# Shaping a nanobody interface on DinB

The starting design is a nanobody modelled against damage-inducible protein DinB from Bacillaceae. It rests mainly on its CDR3 loop, which spans a largely hydrophobic surface of the target.

Target sequence: MFNNVEEFITEWKMEEASTIKLLNAMTDESLDQSIGEDFSSLGELAWHITTAIKAIISQSGLQFEGSMNKEDMPGTAKELAEKYAEVSNAMIEAAQAEWKESDLKQIINAFGFLELPIHALLRMAIQHQTHHRGQMTVLMRQAGLVVPGMYGPSKEEWAAMRG

Starting nanobody: QVQLQESGGGLVQAGGSLRLSCAASGSTDNIINTDWDRQAPGKQRELVATINKVGETRYADSVKGRFTISRDNAKNTVYLQMNSLKPEDTAVYYCNAVVMERWLRIEEYWGQGTQVTVSS

Modelled complex:
């Protein structure tokens, strides 16, 4: 639960940093990694995390620039990371400019069927992103990448700590 | 995939009225909200009105009381009734549909836009 915009932004920035760290560990070659033809690739999951910022948080009525469309997916790992940071920053700026403390308690209808306060929608946005980061870490390992730690040291980081 | 076609734009005197139409075709059953946006020359695109799947509506402050968004589900058409038009309403008006075919995987589709010009 978020009582005010500043609580949300503080947690969001921590999650954003984790997402950016993961996105920056991708390579162009790794973007096609998937568990099969009918399943999202690493690049598609990275793009989905970006588009989901707009898709979920815009249901609150907050306006900010961001793409929702699959066909707008950038072609490189660098562009994917840059676009995520751009959309995340646009959302943060809009939230700080537009929302007052009482706005987070406002009940909205998300997606045409889900009645919830805005603070719960924001929780969903964070948890959705974390869920997909979990999927990305597995694909990145399958692609042979060194994956940075999420909420704790990675295998490589843990080994380095023990020397 | 959804295709959107706007119509009903044109030239009108200040104080007049226009009704814009946005006809949707293709995979329309999964549209969760439809918006009217506008973009005046040299300005950023702005949301004018939105209608969601259950018929709830929201409006920009600048058009409240003058504009009404509505939907005819049988025709897959969303309307924007614009009354008491002002020169500052002059813009290209775009229809936008948000579609969710898989949970939280959303696509946005835009029409080509229709010009509204309000003369003083």

Residues are numbered sequentially along each chain, without an antibody numbering scheme. All structures and outcomes here are computed, and none is measured.

In CDR3, M100 and W103 lie against target F111 and F113, L104 reaches target I56, F111 and H128, and R105 meets target H48. Binder I106 touches target A55, M68 and F111, while binder V98, E107 and E108 follow the target loop from M68 to E71. Outside CDR3, binder I32 also touches target F111, and framework L47 meets target Q63.

Each variant is made from the best design so far, called the baseline, and compared with it. Mutations always refer to the binder.

## The edges of the interface

The variant with N33->V in CDR1 and E108->D in CDR3 is predicted to engage the target far less strongly than the baseline. Binder N33 grazes target Q59, while binder E108 lies against target M68 and forms a backbone hydrogen bond with N69. Valine removes a polar group and aspartate shortens the side chain, but the variant has no reliable pose to show which matters.

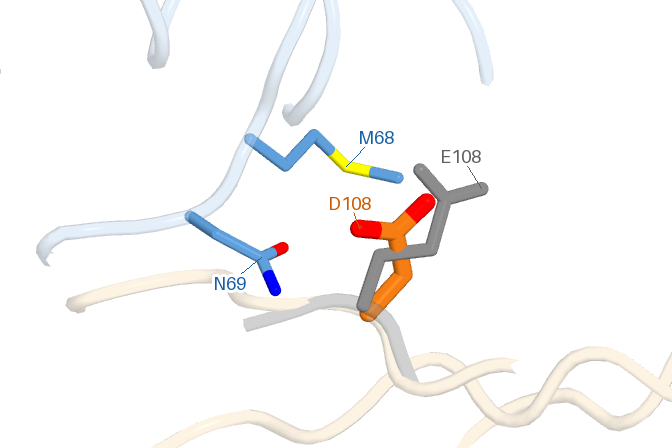
E108->D near target M68 and N69, with the variant laid onto the earlier pose, the old side chain in gray, the new one in orange and target residues in blue. Here and below, any dashes link polar atoms that lie close in one sampled model; the description keeps to bonds found in a majority of the models.

For N52->S with V54->Q, both in CDR2, the computed result is a large loss of binding. Both original residues brush target N109, and binder V54 also brushes target G112. The variant cannot be placed with confidence. Such light contacts hardly explain the loss, though a change in loop shape might.

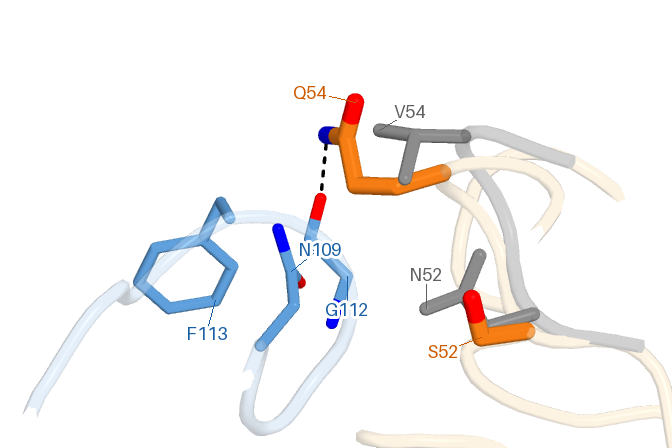
N52->S and V54->Q beside target N109, G112 and F113.

## CDR3 along the target's M68 loop

I106->V in CDR3 gives what is predicted to be a much better binder. Isoleucine touches target A55, M68 and F111, whereas valine, one carbon smaller, keeps only A55 and M68. Meanwhile, binder K53 settles against target G112 and binder V54 against target N109. The smaller side chain may let the nanobody seat more closely. This variant becomes the baseline.

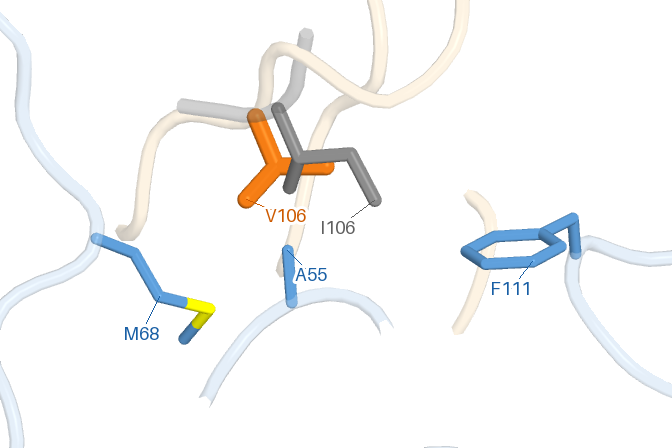
I106->V among target A55, M68 and F111.

Placing E108->Y in the baseline shifts predicted binding sharply for the worse. Glutamate lies along target M68 with its backbone bonded to N69, and the tyrosine variant yields no dependable pose. A rigid ring may fit poorly here, or the acidic group may matter in a way the contacts do not show.

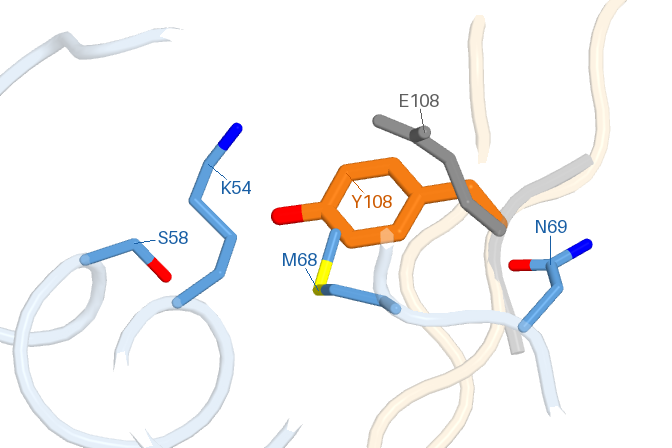
E108->Y laid onto the earlier pose, with target K54, S58, M68 and N69.

With R105->Q and E107->Y in CDR3, modelled binding drops steeply. Glutamine only skims target H48, where arginine rested. Tyrosine lies against target K70, giving up glutamate's contact with N69 and its hydrogen bond to the K70 backbone. Binder E108 gains a backbone bond to target M68, but three other links disappear: binder N33's hydrogen bond to target Q59, binder R58's contact with target G61 and binder W103's with target F111. The disturbance appears to spread across the interface.

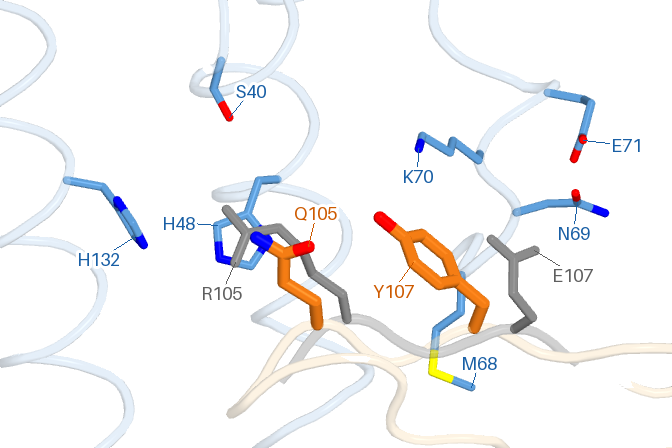
R105->Q and E107->Y near target H48, N69, K70 and E71.

## The F111 patch and its surroundings

The variant with I32->L in CDR1 and L104->N in CDR3 is expected to bind far more weakly than the baseline. Both original side chains touch target F111, and binder L104 also reaches target I56 and H128. No trustworthy pose emerges. A polar amide is plausibly a poor substitute in this hydrophobic site, although the pairing leaves the cause open.

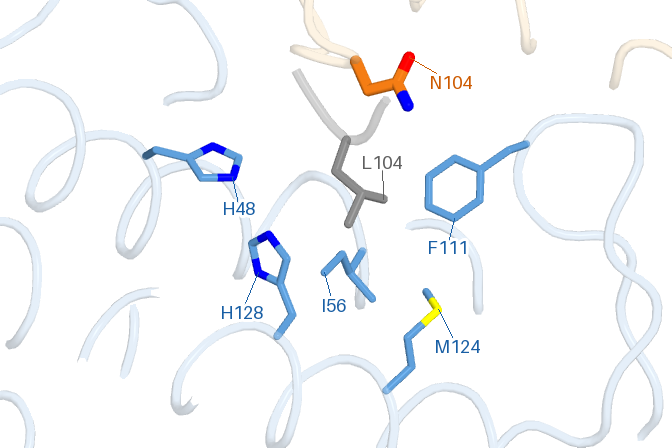
L104->N laid onto the earlier pose, with target I56, F111, M124 and H128.

For V98->P with E107->Y in CDR3, the prediction is a loss relative to the baseline. Proline largely withdraws from target M68, which valine covered, and tyrosine again trades glutamate's contacts for packing against target K70. Binder R105 gains a hydrogen bond to target S40, and binder E108 switches its backbone bond from target N69 to M68. Binder N33 and W103 lose target Q59 and F111, respectively. These last two losses occur in both tyrosine variants, so they may stem from that shared mutation.

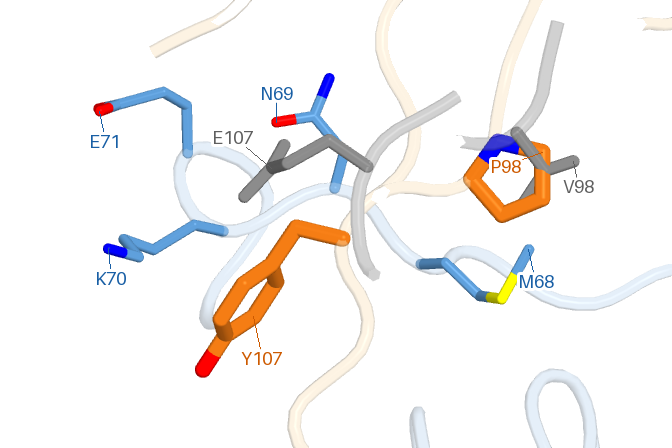
V98->P and E107->Y along target M68, N69, K70 and E71.

I32->M in CDR1 makes a much worse binder, according to the model. Methionine touches target F111 just as isoleucine does, and binder E107 even gains contact with target K70, so the contacts do not explain the result. Isoleucine branches next to the backbone and may hold CDR1 in a shape that flexible methionine cannot.

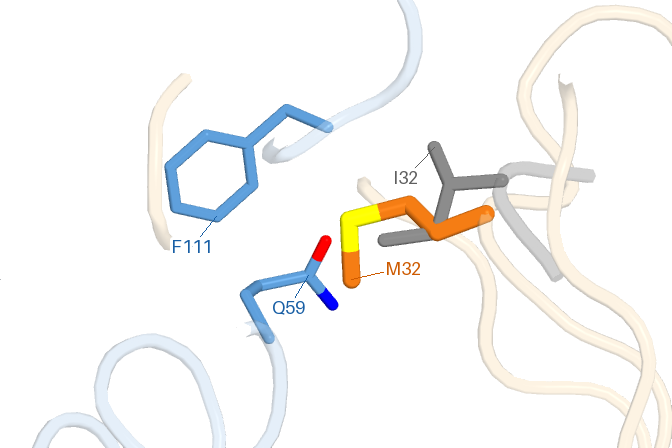
I32->M beside target Q59 and F111.

Introducing I32->L with E56->I in CDR2 moves predicted binding strongly downward. Leucine keeps the contact with target F111. Isoleucine at position 56 removes a negative charge near target E115 but finds no steady partner. Binder R58 gains a salt bridge to target E98, while binder N33 loses its hydrogen bond to target Q59. Any electrostatic benefit is evidently outweighed, perhaps by the altered branching at position 32.

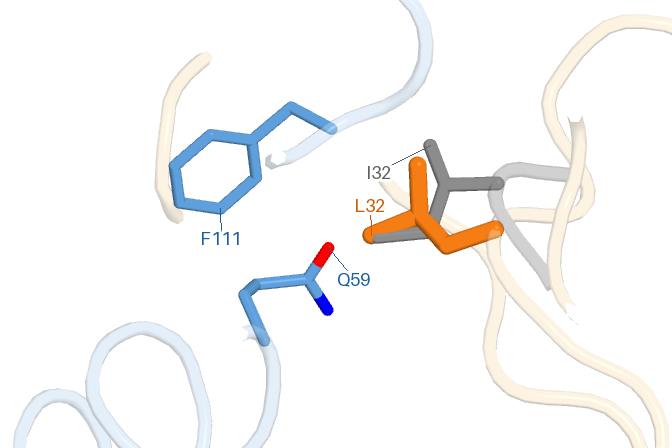
I32->L beside target Q59 and F111.

## The flanks of CDR3

With E107->K, modelled binding holds about steady. Glutamate touches target N69 and bonds to the K70 backbone, but sits near the like charge of target E71. Lysine gives up those contacts and forms a salt bridge with E71. The exchange appears roughly even, and the baseline keeps glutamate.

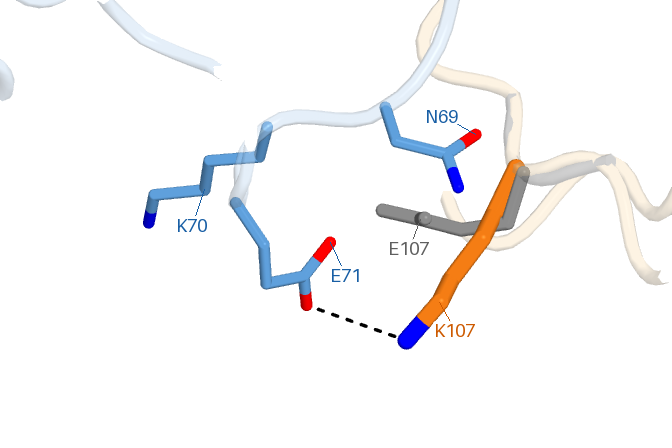
E107->K beside target N69, K70 and E71.

The variant with R105->Q and E108->M is predicted to engage the target much less strongly than the baseline. Methionine preserves both the contact with target M68 and the backbone bond to N69. Glutamine, however, makes no steady contact with target H48, and binder E107 loses its bond to the target K70 backbone. Both Q105 variants weaken the H48 contact, which suggests a shared cause, though neither isolates it.

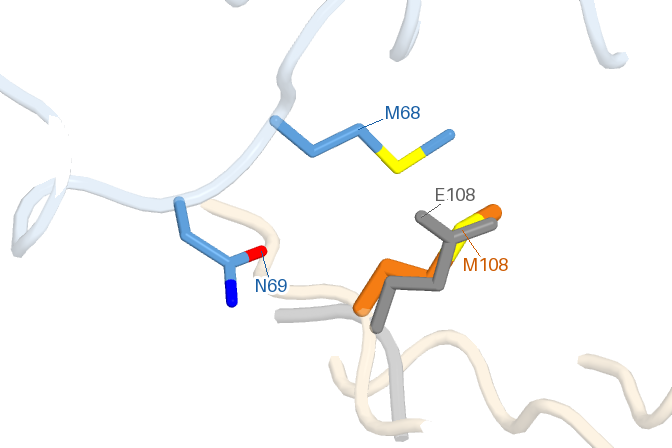
E108->M beside target M68 and N69.

For V98->P with V106->I, the computed result is a loss of binding. Proline again only grazes target M68, while the restored isoleucine adds target F111 to valine's contacts with A55 and M68. Binder N33 loses its bond to target Q59, and binder V54 leaves target G112. This fits the idea that extra bulk at position 106 unsettles the other loops, although proline may contribute.

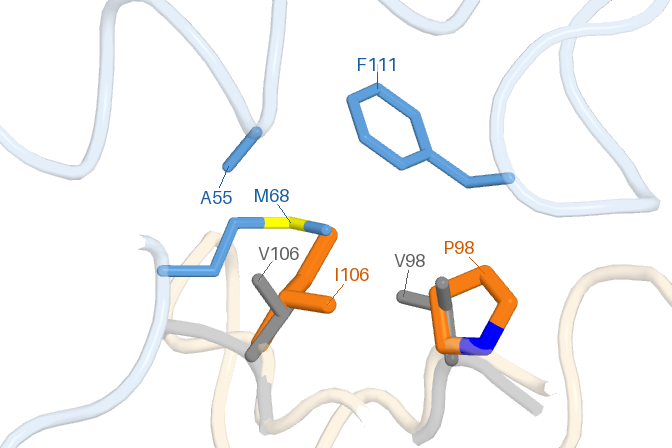
V98->P and V106->I near target A55, M68 and F111.

## The middle of CDR3 and its neighbors

L104->N on its own gives a far poorer predicted binder. Leucine sits among target I56, F111 and H128, and the asparagine variant has no credible pose. This mutation is therefore sufficient for a large loss without I32->L. The two side chains are similar in size, so the likely problem is burying an amide that needs hydrogen-bond partners.

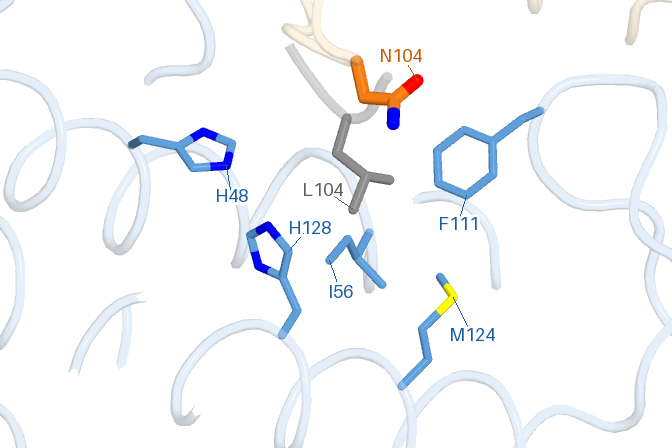
L104->N laid onto the earlier pose, with target H48, I56, F111, M124 and H128.

Placing W103->F and R105->Y in the baseline shifts predicted binding favorably. Phenylalanine keeps tryptophan's contacts with target F111 and F113, and tyrosine takes over from arginine against target H48. The partners are unchanged, so the gain may come from a neater fit of the smaller ring at 103, from aromatic packing against the histidine, or from both. The two mutations are carried forward together in the new baseline.

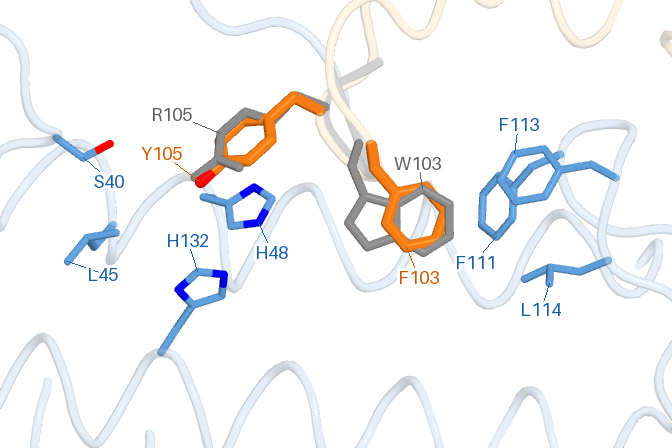
W103->F and R105->Y near target H48, F111, F113 and H132.

With F103->S, modelled binding falls sharply. Phenylalanine covers target F111 and F113, whereas serine only brushes target H48 and H128. Binder M100 gains contact with target F113 and binder Y105 forms a hydrogen bond to target S40, but these do not compensate. Since tryptophan and phenylalanine both cover this patch, it appears to need a large nonpolar face.

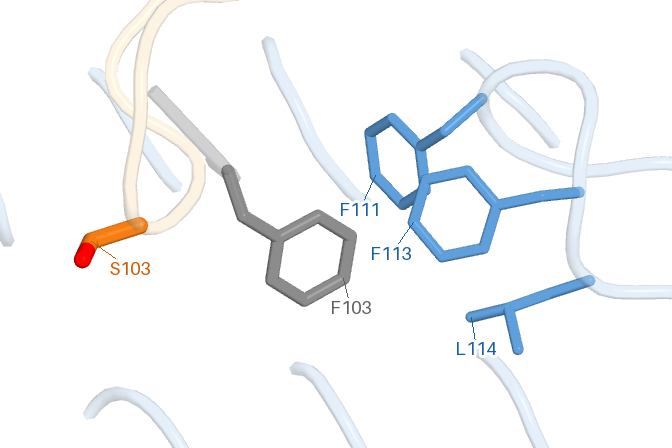
F103->S beside target F111, F113 and L114.

The variant with M100->N and E108->A is expected to bind much more weakly than the baseline. Asparagine loses methionine's contact with target F111. Alanine keeps the backbone bond to target N69 but no longer reaches M68, and binder V54 parts from target G112. Both mutations remove packing against hydrophobic residues, and their effects cannot be separated.

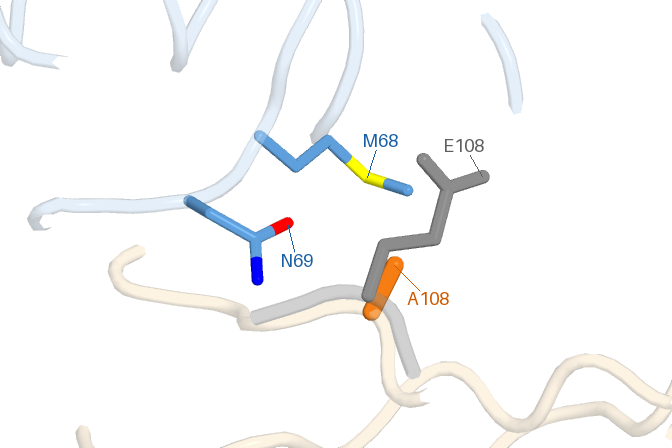
E108->A beside target M68 and N69.

For V106->Y, the prediction is a large loss. Like isoleucine, tyrosine reaches target F111 as well as A55 and M68. Binder E107 loses its bond to the target K70 backbone, and binder E56 is no longer close to target E115. Both larger residues tried here fare worse than valine, suggesting that space is limited.

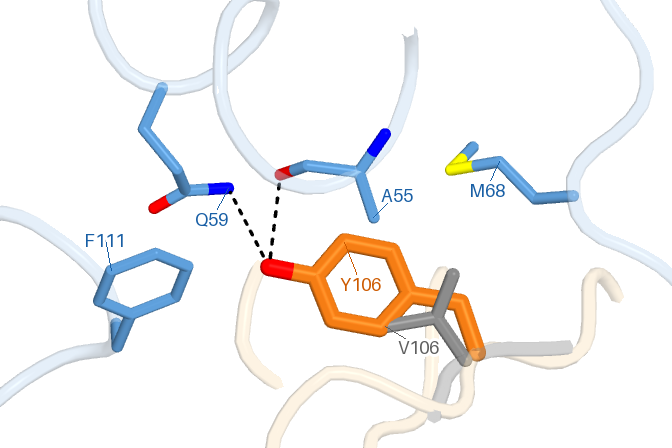
V106->Y among target A55, Q59, M68 and F111.

I32->P in CDR1 with Y105->F in CDR3 gives a far weaker binder in the model. The original residues touch target F111 and H48, respectively, and the variant's pose is uncertain. Proline restricts the backbone at a position already sensitive to mutation, so the loss need not mean that the tyrosine hydroxyl is required.

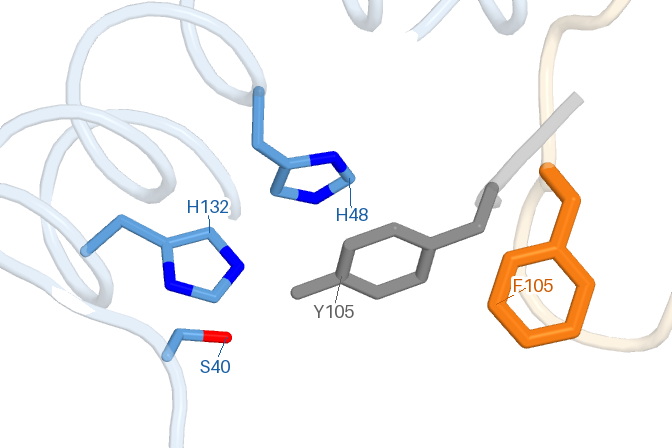
Y105->F laid onto the earlier pose, with target S40, H48 and H132.

## The interface as a whole

The best design carries W103->F, R105->Y and I106->V. It is predicted to bind far better than the starting design, with a confidently modelled interface.

Final nanobody: QVQLQESGGGLVQAGGSLRLSCAASGSTDNIINTDWDRQAPGKQRELVATINKVGETRYADSVKGRFTISRDNAKNTVYLQMNSLKPEDTAVYYCNAVVMERFLYVEEYWGQGTQVTVSS

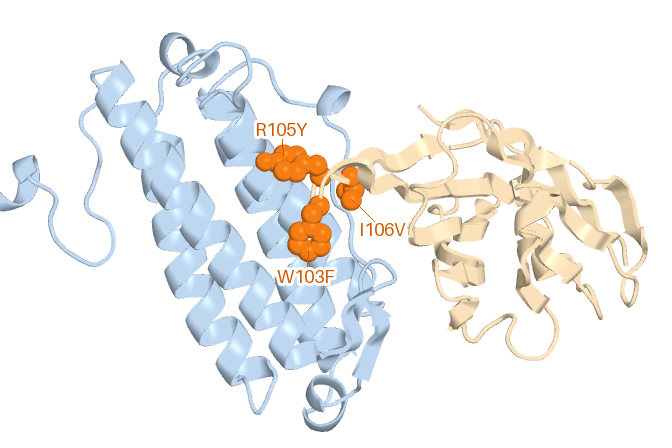
The final complex, with the target in pale blue, the binder in pale orange and side chains that differ from the start as orange spheres.

The predictions favor closely fitted hydrophobic side chains in CDR3. Binder position 103 suits an aromatic ring against target F111 and F113, and position 104 suits leucine among target I56, F111, M124 and H128. Position 106 does best with a small valine against target A55 and M68. Tyrosine at 105, against target H48, is favored in combination with F103.

Around this core, the predictions favor keeping binder I32 and M100 on target F111, and binder V98 and E108 on target M68, although only positions 32 and 108 are mutated singly. Binder N33 and R58 add hydrogen bonds to target Q59 and the S60 backbone, while binder K53 and V54 rest on target G112. Position 107 accepts either glutamate or lysine.

The predictions argue against small polar residues at 103 and 104, extra bulk at 106, tyrosine at 108 and replacement of I32. Glutamine at 105 and proline at 98 are also suspect, though they appear only alongside other mutations. On this target, a new contact or salt bridge is not by itself a sign of better predicted binding.